Side-chain replacements in a nanobody designed against profilin-1

The target is profilin-1 (pfn-1) from Caenorhabditis elegans.

Target sequence: MSGWNAYIDTMTAAAPSIKRCAIVGAADGSVWARTEADNVFKASEEELKTFVALFNDVTQVPAKGADIEGVHYVVPRTEESLIFGKKENTGFFAVKTKSAVLIAVYEGPNEVAAQVRKAVESMQTYLNNAGY

Starting nanobody, numbered sequentially rather than by an antibody scheme: QVQLQESGGGLVQPGGSLRLSCAASGFTFSTYDMYWVRQAPEKGLEWVSTISYSGSNTYYKDSVKGRFTVSRDNAKNTLYLQMNSLKPEDAAQYYCAKDYDILPGSFGEFDYRGQGTQVTVSS

Backbone model:
Amino acid sequence: MSGWNAYIDTMTAAAPSIKRCAIVGAADGSVWARTEADNVFKASEEELKTFVALFNDVTQVPAKGADIEGVHYVVPRTEESLIFGKKENTGFFAVKTKSAVLIAVYEGPNEVAAQVRKAVESMQTYLNNAGY
Amino acid sequence: QVQLQESGGGLVQPGGSLRLSCAASGFTFSTYDMYWVRQAPEKGLEWVSTISYSGSNTYYKDSVKGRFTVSRDNAKNTLYLQMNSLKPEDAAQYYCAKDYDILPGSFGEFDYRGQGTQVTVSS
């Protein structure tokens, strides 16, 4: 778990408009690491289990949206391993690796969203290449 | 169209201070997170500091934390790095960047940067 916290630190430094983020198990939503302290990522176990299951068929997600941290997001776009949710000036990017789902909740304009997506996708590629 | 121009480098003694500036044009500066990176001779690029678009969140490489302060003036489209208590290991060419990949264990990739400004620290 201490090694997984370094990945949280790297993502927040790469995209500083990330407010909260987590790395969770793709099979069950178990939390491997998350932002803590003043920026605790506070999704429940039940919510995370439901959330990671969205990756079983991302094409169904835009019709119903997605919930994380008790917040409902409109999902204007998905890709095979990526879900983008939006609510007002906030949003999230979630990406799936072989073993995990990376979730980053951010606040800011569309230019910041693109930087958040780049940071999360870069970490996705890194973890996949490392076997996770 | 995107231009970043670093300035403010120079020669200082150990323990000295410098303030770097990065003038930005060709994009809406106030909506982008910004980064400082550096490159010492015969070494790869190294991330130094990150600041959010509004300036409210800042992050630093551990070896510079407490000595360097990143800031921005969105009205002037300018990014700053105040460097205090400079050490010989801080000597490098310093660049600002609009995008940067700081993945663990991999070489950083810049989408755009300027010419850089040289910081030399010698006794």
């Amino acid at each position: 778990m201490s090694g997984w916290n370094a990945y949280i630190d790297t993502m927040t430094a790469a995209a500083p408009s990330i407010k909260r983020c987590a790395i969770v198990g793709a099979a069950d939503g178990s939390v491997w690491a998350r932002t803590e302290a003043d920026n605790v990522f506070k999704a429940s176990e039940e919510e995370l289990k439901t959330f990671v299951a969205l990756f079983n068929d991302v094409t169904q997600v835009p019709a119903k949206g997605a919930d994380i941290e008790g917040v409902h997001y409109v999902v204007p776009r998905t890709e095979e391993s990526l879900i983008f949710g939006k609510k007002e000036n906030t949003g999230f990017f979630a990406v799936k690796t072989k073993s995990a789902v990376l979730i980053a909740v951010y606040e800011g304009p569309n230019e910041v969203a693109a930087q958040v997506r780049k940071a999360v996708e870069s970490m996705q590629t890194y973890l996949n290449n490392a076997g996770y | 169209q995107v231009q970043l121009q670093e300035s403010g480098g120079g020669l200082v003694q150990p323990g000295g201070s410098l303030r770097l500036s990065c003038a930005a044009s060709g994009f809406t500066f106030s909506t982008y997170d910004m980064y400082w990176v550096r490159q010492a001779p015969e070494k790869g690029l190294e991330w130094v500091s990150t600041i959010s678009y509004s300036g409210s969140n800042t992050y630093y490489k551990d070896s510079v934390k407490g000595r360097f302060t990143v800031s921005r003036d969105n009205a002037k489209n300018t990014l700053y790095l105040q460097m205090n208590s400079l050490k010989p290991e801080d000597a490098a060419q310093y660049y600002c960047a609009k995008d940067y990949d700081i993945l663990p264990g991999s070489f950083g990739e810049f989408d755009y940067r300027g010419q850089g400004t040289q910081v030399t620290v010698s006794s």

All structures and binding outcomes here are computed, and none has been measured.

The first variant carries p.Pro104Thr/p.Ser106Pro in the binder's third complementarity-determining region (CDR3). Predicted binding after these replacements is as poor as before. Neither design settles into a reliable position on the target, so there are no contacts to compare. The starting design remains the baseline, the best design so far and the parent of the next variant.

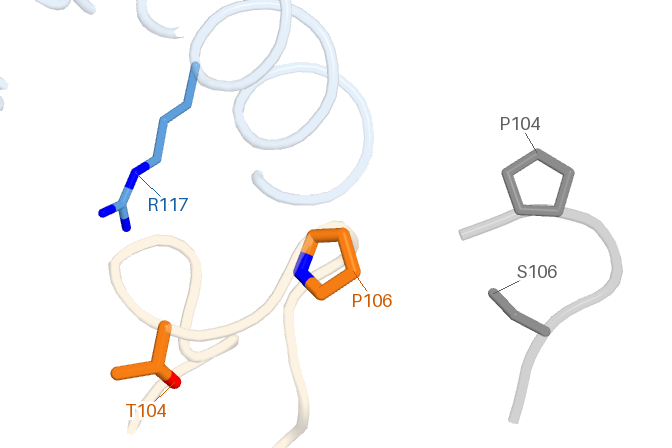
The p.Pro104Thr/p.Ser106Pro sites with the old binder laid onto the new pose, showing old side chains in gray, new ones in orange and target Arg117 in blue. Throughout, dashed lines are the polar contacts of just the one model drawn; the text counts only contacts that most of the models share.

The next replacement, also in CDR3, is p.Asp99Trp. This variant is predicted to bind far better and becomes the baseline. With Asp99 the binder has no dependable placement, whereas Trp99 rests against Lys118 and Ala119 on a target helix. A broad indole ring can cover an alanine methyl group and the hydrocarbon stem of a lysine, which probably provides an anchor that a short, charged aspartate cannot.

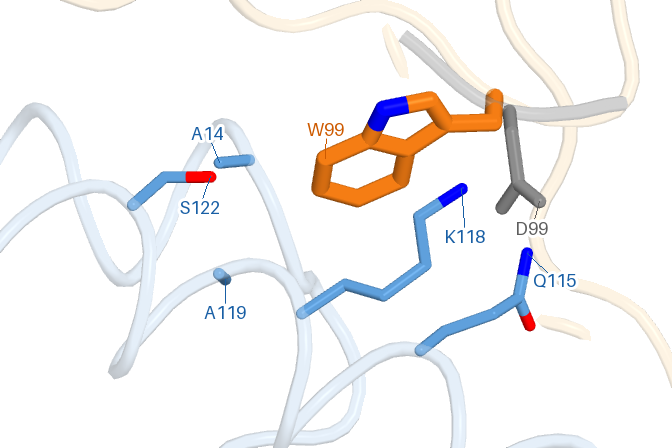
The p.Asp99Trp site with target Ala14, Gln115, Lys118, Ala119 and Ser122.

Further along CDR3 comes p.Glu109Asp. Modelled binding is worse than that of the baseline, and the variant is dropped. Binder Glu109 only grazes target Lys118, yet with Asp109 the binder's placement becomes uncertain. The charge is the same, so shorter reach or a changed loop shape may be responsible, but so faint a contact explains little.

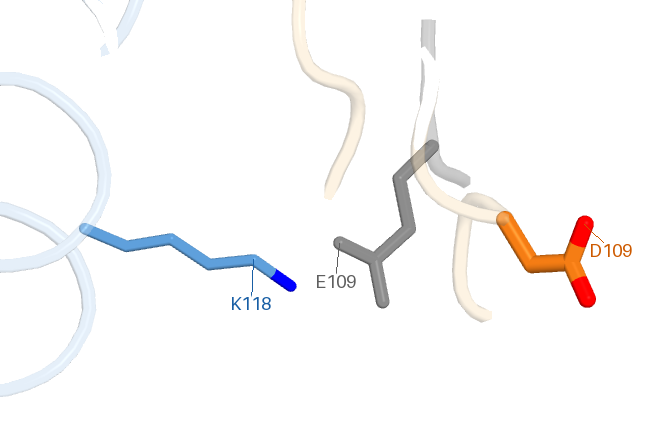
The p.Glu109Asp site with target Lys118.

The p.Tyr32Asn/p.Leu103Val variant alters CDR1 and CDR3. In the prediction it appears to bind far less strongly than the baseline, which is retained. Binder Tyr32 had lain against target Glu111, and binder Leu103 against target Thr10, Ser122 and Met123. With the smaller side chains, no convincing complex forms. Lost packing is a likely cause, although the two effects cannot be separated.

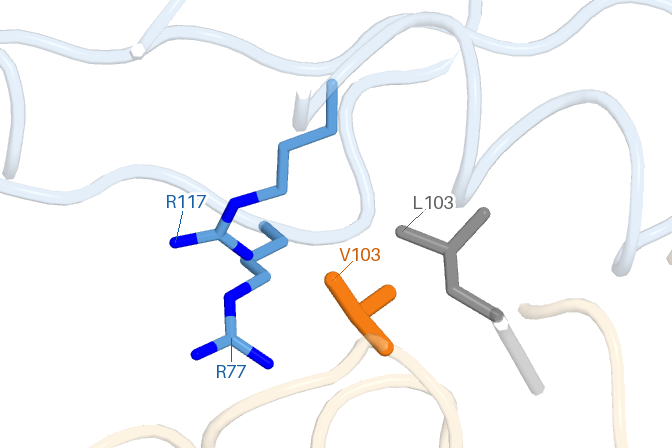
The p.Leu103Val site with target Arg77 and Arg117, the old binder overlaid on the new pose.

With p.Ser54Thr/p.Asp101Asn/p.Leu103Phe, predicted binding moves sharply upward, and all three replacements enter the baseline. Binder position 54, in CDR2, makes no lasting target contact with either side chain. In CDR3, Asp101 had only brushed target Ser122, whereas Asn101 forms a hydrogen bond to it. Binder Phe103 keeps the leucine's partners and adds target Met11, Ala14 and Ala119, a nonpolar group suited to a hydrophobic side chain. Elsewhere, binder Pro104 gains packing against target Tyr126, and binder Asp33 loses packing against target Gln115. This variant alone cannot show which replacement matters.

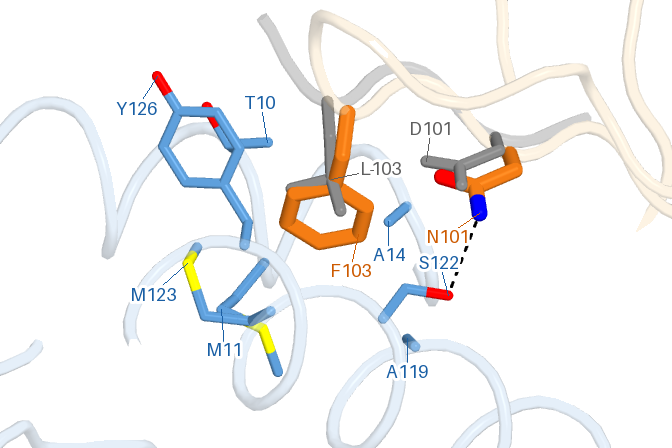
The p.Asp101Asn/p.Leu103Phe sites with target Thr10, Met11, Ala14, Ala119, Ser122, Met123 and Tyr126.

In CDR1, the next pair is p.Asp33Thr/p.Tyr35Ile. Computed binding after this change is greatly reduced, and the baseline stands. Binder Asp33 had packed against target Pro16 and hydrogen-bonded to target Ser17, while its backbone bonded to target Gln115. Binder Tyr35 had made a hydrogen bond to the backbone of target Ala14. The variant has no reliable docking position. Threonine lacks the carboxylate and isoleucine lacks the hydroxyl, so the pair probably dismantles a polar network that orients the binder.

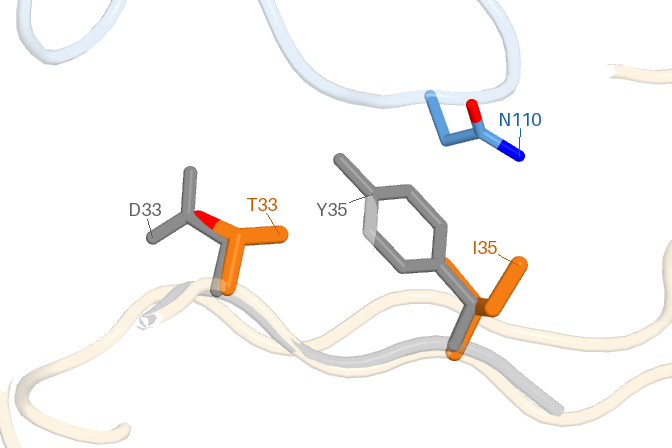
The p.Asp33Thr/p.Tyr35Ile sites with target Asn110, the old binder overlaid on the new pose.

The p.Asn101Asp/p.Phe103Leu variant restores two starting residues in CDR3. It is predicted to bind far worse and is set aside. Binder Asp101 still hydrogen-bonds to target Ser122, and binder Leu103 keeps the phenylalanine's partners except target Ala14. Packing also shifts elsewhere: binder Asn57, Trp99 and Ile102 part from target Pro16, Ala119 and Thr10, respectively. Because binder Thr54 is still present, it seems insufficient by itself to account for the earlier gain.

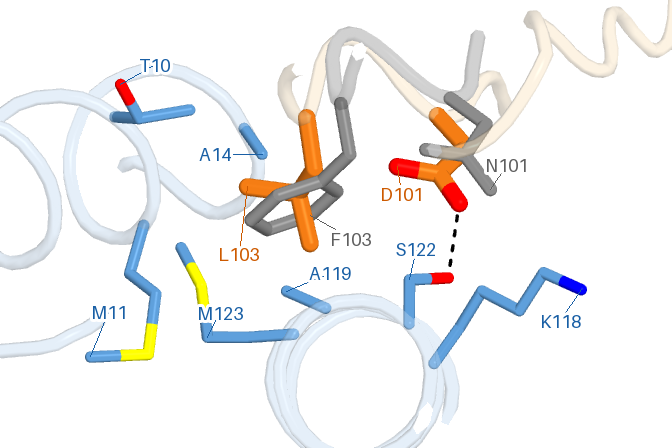
The p.Asn101Asp/p.Phe103Leu sites with target Thr10, Met11, Ala14, Lys118, Ala119, Ser122 and Met123.

Next, p.Asn101Asp is made alone. Expected binding is far worse than that of the baseline, so binder Asn101 stays. The hydrogen bond to target Ser122 survives, but binder Asn57, Trp99 and Ile102 lose the same contacts as in the preceding variant, despite some new packing elsewhere. In this version of the loop, the neutral amide is clearly favored. One possible reason is that a carboxylate costs more to withdraw from water and disturbs the packing around it.

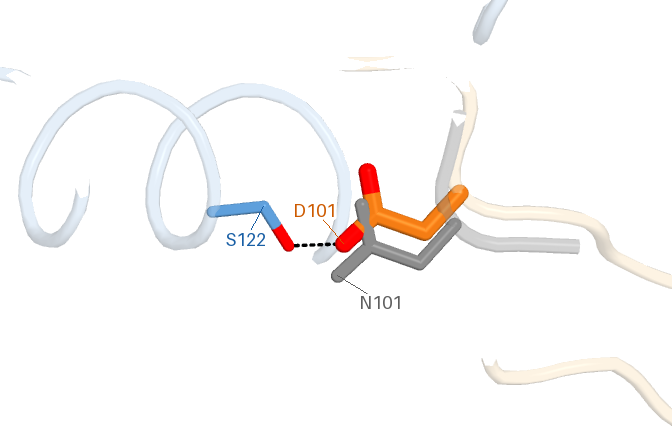
The p.Asn101Asp site with target Ser122.

The other half of the pair is p.Phe103Leu. This variant appears in the model to bind more strongly than the baseline and takes its place. Binder Leu103 reaches all the target residues that phenylalanine did. Binder Pro104 now also meets target Met123, and the backbones of binder Gly105 and Ser106 hydrogen-bond to target Ser122, although binder Asn57 loses its packing against target Pro16. The smaller side chain may let the loop settle closer. Taken together, the single replacements point to Asn101 as the likely source of the triple variant's gain.

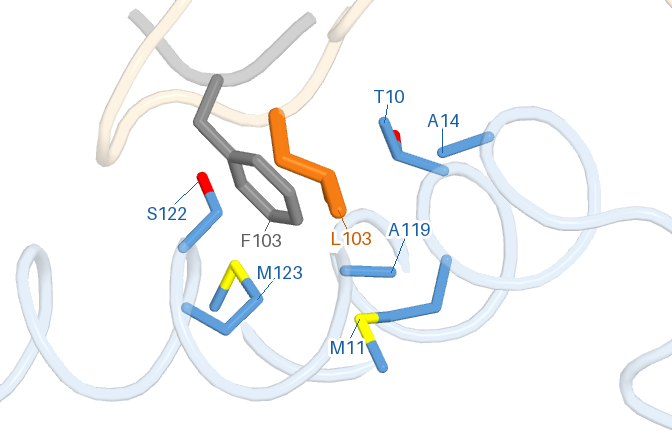
The p.Phe103Leu site with target Thr10, Met11, Ala14, Ala119, Ser122 and Met123.

For p.Asn101Asp/p.Tyr112Ser, both in CDR3, the direction of predicted binding is downward, and neither replacement is kept. Binder position 112 has no persistent target contact before or after. Binder Asp101 retains the bond to target Ser122, but binder Leu103 loses target Met11, Ala14 and Ala119. This fits the idea that aspartate unsettles nearby packing in this loop, though a contribution from binder Ser112 cannot be excluded.

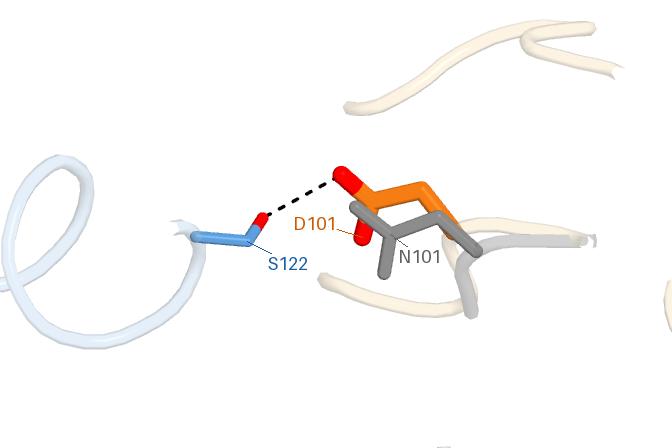
Target Ser122 and the p.Asn101Asp replacement.

At the start of CDR3, the next replacement is p.Lys98Tyr. Modelled binding afterward is greatly reduced, and the lysine is retained. Either residue hydrogen-bonds to target Gln115 through its backbone, so that contact does not explain the drop. The changes lie elsewhere: alongside some new packing, binder Asp33 loses its bond to the backbone of target Ser17, and binder Trp99 and Ile102 lose target Ala119 and Thr10, respectively. The bulky ring, or the missing charge, may displace neighboring residues.

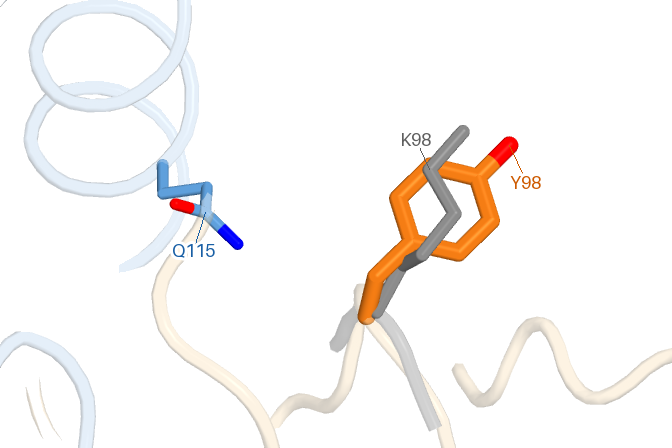
The p.Lys98Tyr site with target Gln115.

The p.Asn101Asp/p.Pro104Thr/p.Ser106Lys variant changes three CDR3 residues. It is predicted to bind better and becomes the baseline. Binder Asp101 keeps the hydrogen bond to target Ser122. Binder Pro104 had packed against target Tyr7, Met123 and Tyr126, whereas Thr104 merely skims target Ser122. The backbone bond from binder Ser106 to that serine disappears, and Lys106 finds no stable partner. Binder Leu103 trades target Met11 and Ala14 for Tyr126, binder Asn57 regains target Pro16, and binder Ile102 loses target Thr10.

These contacts do not readily explain the improvement. Removing the proline may relax the loop, or the lysine may offset the aspartate's charge, but no replacement is isolated here. The result does show that a residue disfavored in one setting can belong to a better design once its neighbors change.

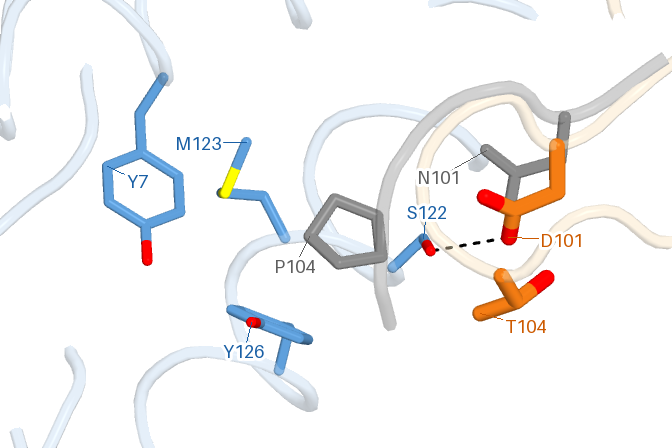
The p.Asn101Asp/p.Pro104Thr sites with target Tyr7, Ser122, Met123 and Tyr126.

The pair p.Thr54Ser/p.Trp99Asp restores starting residues in CDR2 and CDR3. Computed binding is far worse than that of the baseline, and the variant is discarded. Binder Trp99 had covered target Gln115, Lys118 and Ala119, whereas binder Thr54 had no regular partner. The variant can no longer be placed reliably on the target. Loss of the tryptophan is the probable cause, given the large effect of introducing it alone.

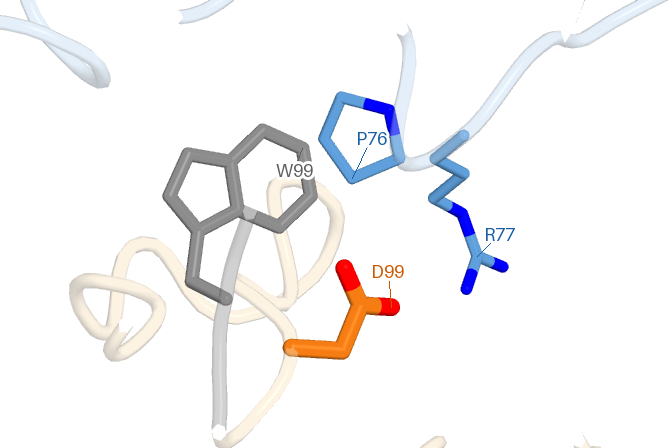
The p.Trp99Asp site with target Pro76 and Arg77, the old binder overlaid on the new pose.

Now p.Leu103Phe is made alone in the altered CDR3. The prediction suggests that this variant binds about as strongly as the baseline, which stays in place. Both side chains lie against target Thr10, Ser122, Met123 and Tyr126. Phenylalanine adds target Met11, and binder Ile102 regains target Thr10, without evident benefit. The site seems to accept either large hydrophobic residue, with any preference depending on the surrounding loop.

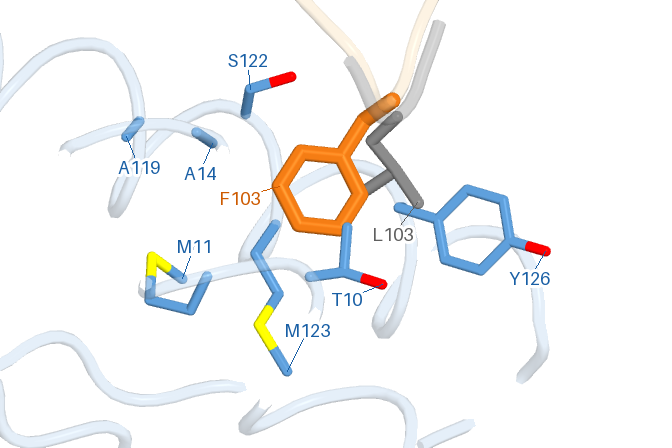
The p.Leu103Phe site with target Thr10, Met11, Ala14, Ala119, Ser122, Met123 and Tyr126.

With p.Thr58Lys/p.Leu103Phe/p.Tyr112Ser, predicted binding moves slightly upward, and the variant becomes the baseline. Binder positions 58 in CDR2 and 112 in CDR3 have no sustained target contact in either form, and binder Phe103 has the same partners as leucine. The contacts leave this small gain unexplained, and it cannot be assigned to one replacement.

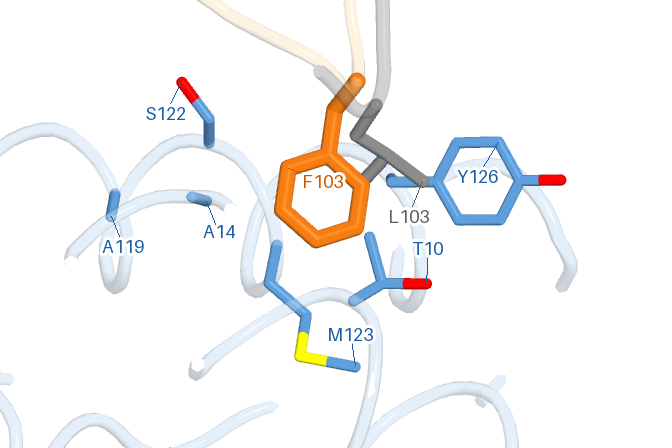
The p.Leu103Phe site with target Thr10, Ala14, Ala119, Ser122, Met123 and Tyr126.

In CDR2, p.Tyr53Trp exchanges one aromatic residue for another. Expected binding after the replacement is essentially unchanged, and the tyrosine is kept. Both rings rest on target Gly108, Pro109 and Val112, and tryptophan adds a hydrogen bond to the backbone of target Glu107. That bond may do little more than replace one to water.

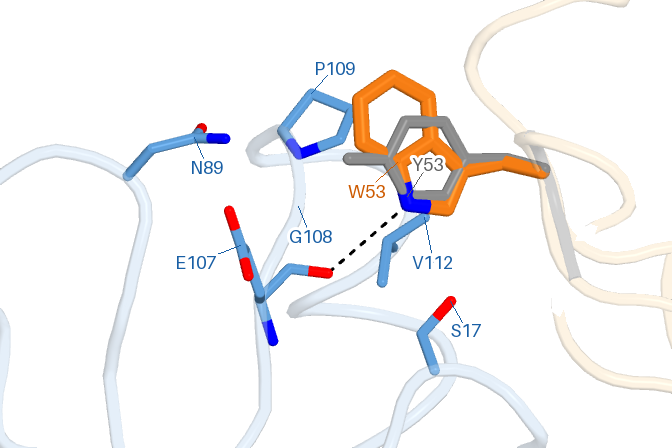
The p.Tyr53Trp site with target Ser17, Asn89, Glu107, Gly108, Pro109 and Val112.

The best design overall carries p.Ser54Thr/p.Thr58Lys/p.Asp99Trp/p.Leu103Phe/p.Pro104Thr/p.Ser106Lys/p.Tyr112Ser. It has a confidently modelled interface and is predicted to bind far better than the starting nanobody.

Final sequence: QVQLQESGGGLVQPGGSLRLSCAASGFTFSTYDMYWVRQAPEKGLEWVSTISYTGSNKYYKDSVKGRFTVSRDNAKNTLYLQMNSLKPEDAAQYYCAKWYDIFTGKFGEFDSRGQGTQVTVSS

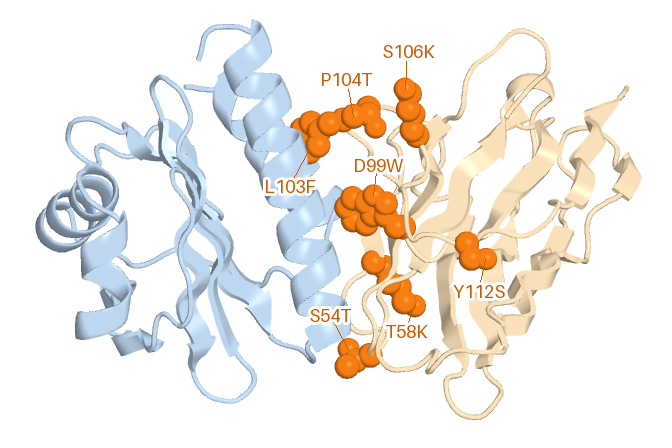
The whole final complex, with the target in pale blue, the binder in pale orange and side chains that differ from the start as orange spheres.

The predictions favor a binder whose CDR3 lays large hydrophobic side chains across the target's helices. The clearest preference is for tryptophan at binder position 99, against target Gln115, Lys118 and Ala119. Binder position 103 suits leucine or phenylalanine, against target Thr10, Ser122, Met123 and Tyr126, while binder Ile102 covers target Ala13 and Ala14. Binder position 101 supplies a polar partner for target Ser122. Asparagine is favored there when the loop contains Pro104 and Ser106, while aspartate is accommodated alongside Thr104 and Lys106.

Around this center, the favored design keeps hydrogen bonds from binder Asp33 and Tyr35 to target Ser17 and Ala14, binder Tyr32 against target Glu111, and an aromatic ring at binder position 53 over target Gly108, Pro109 and Val112. Binder Trp47, Thr50, Ser52, Asn57 and Tyr59 line the surface around target Ala13 and Pro16, although no variant tests them. In the binder, the predictions argue against aspartate at 99 or 109, tyrosine at 98, and the pairs p.Tyr32Asn/p.Leu103Val and p.Asp33Thr/p.Tyr35Ile. They also favor judging each CDR3 residue together with its neighbors, since an added contact does not by itself ensure better predicted binding.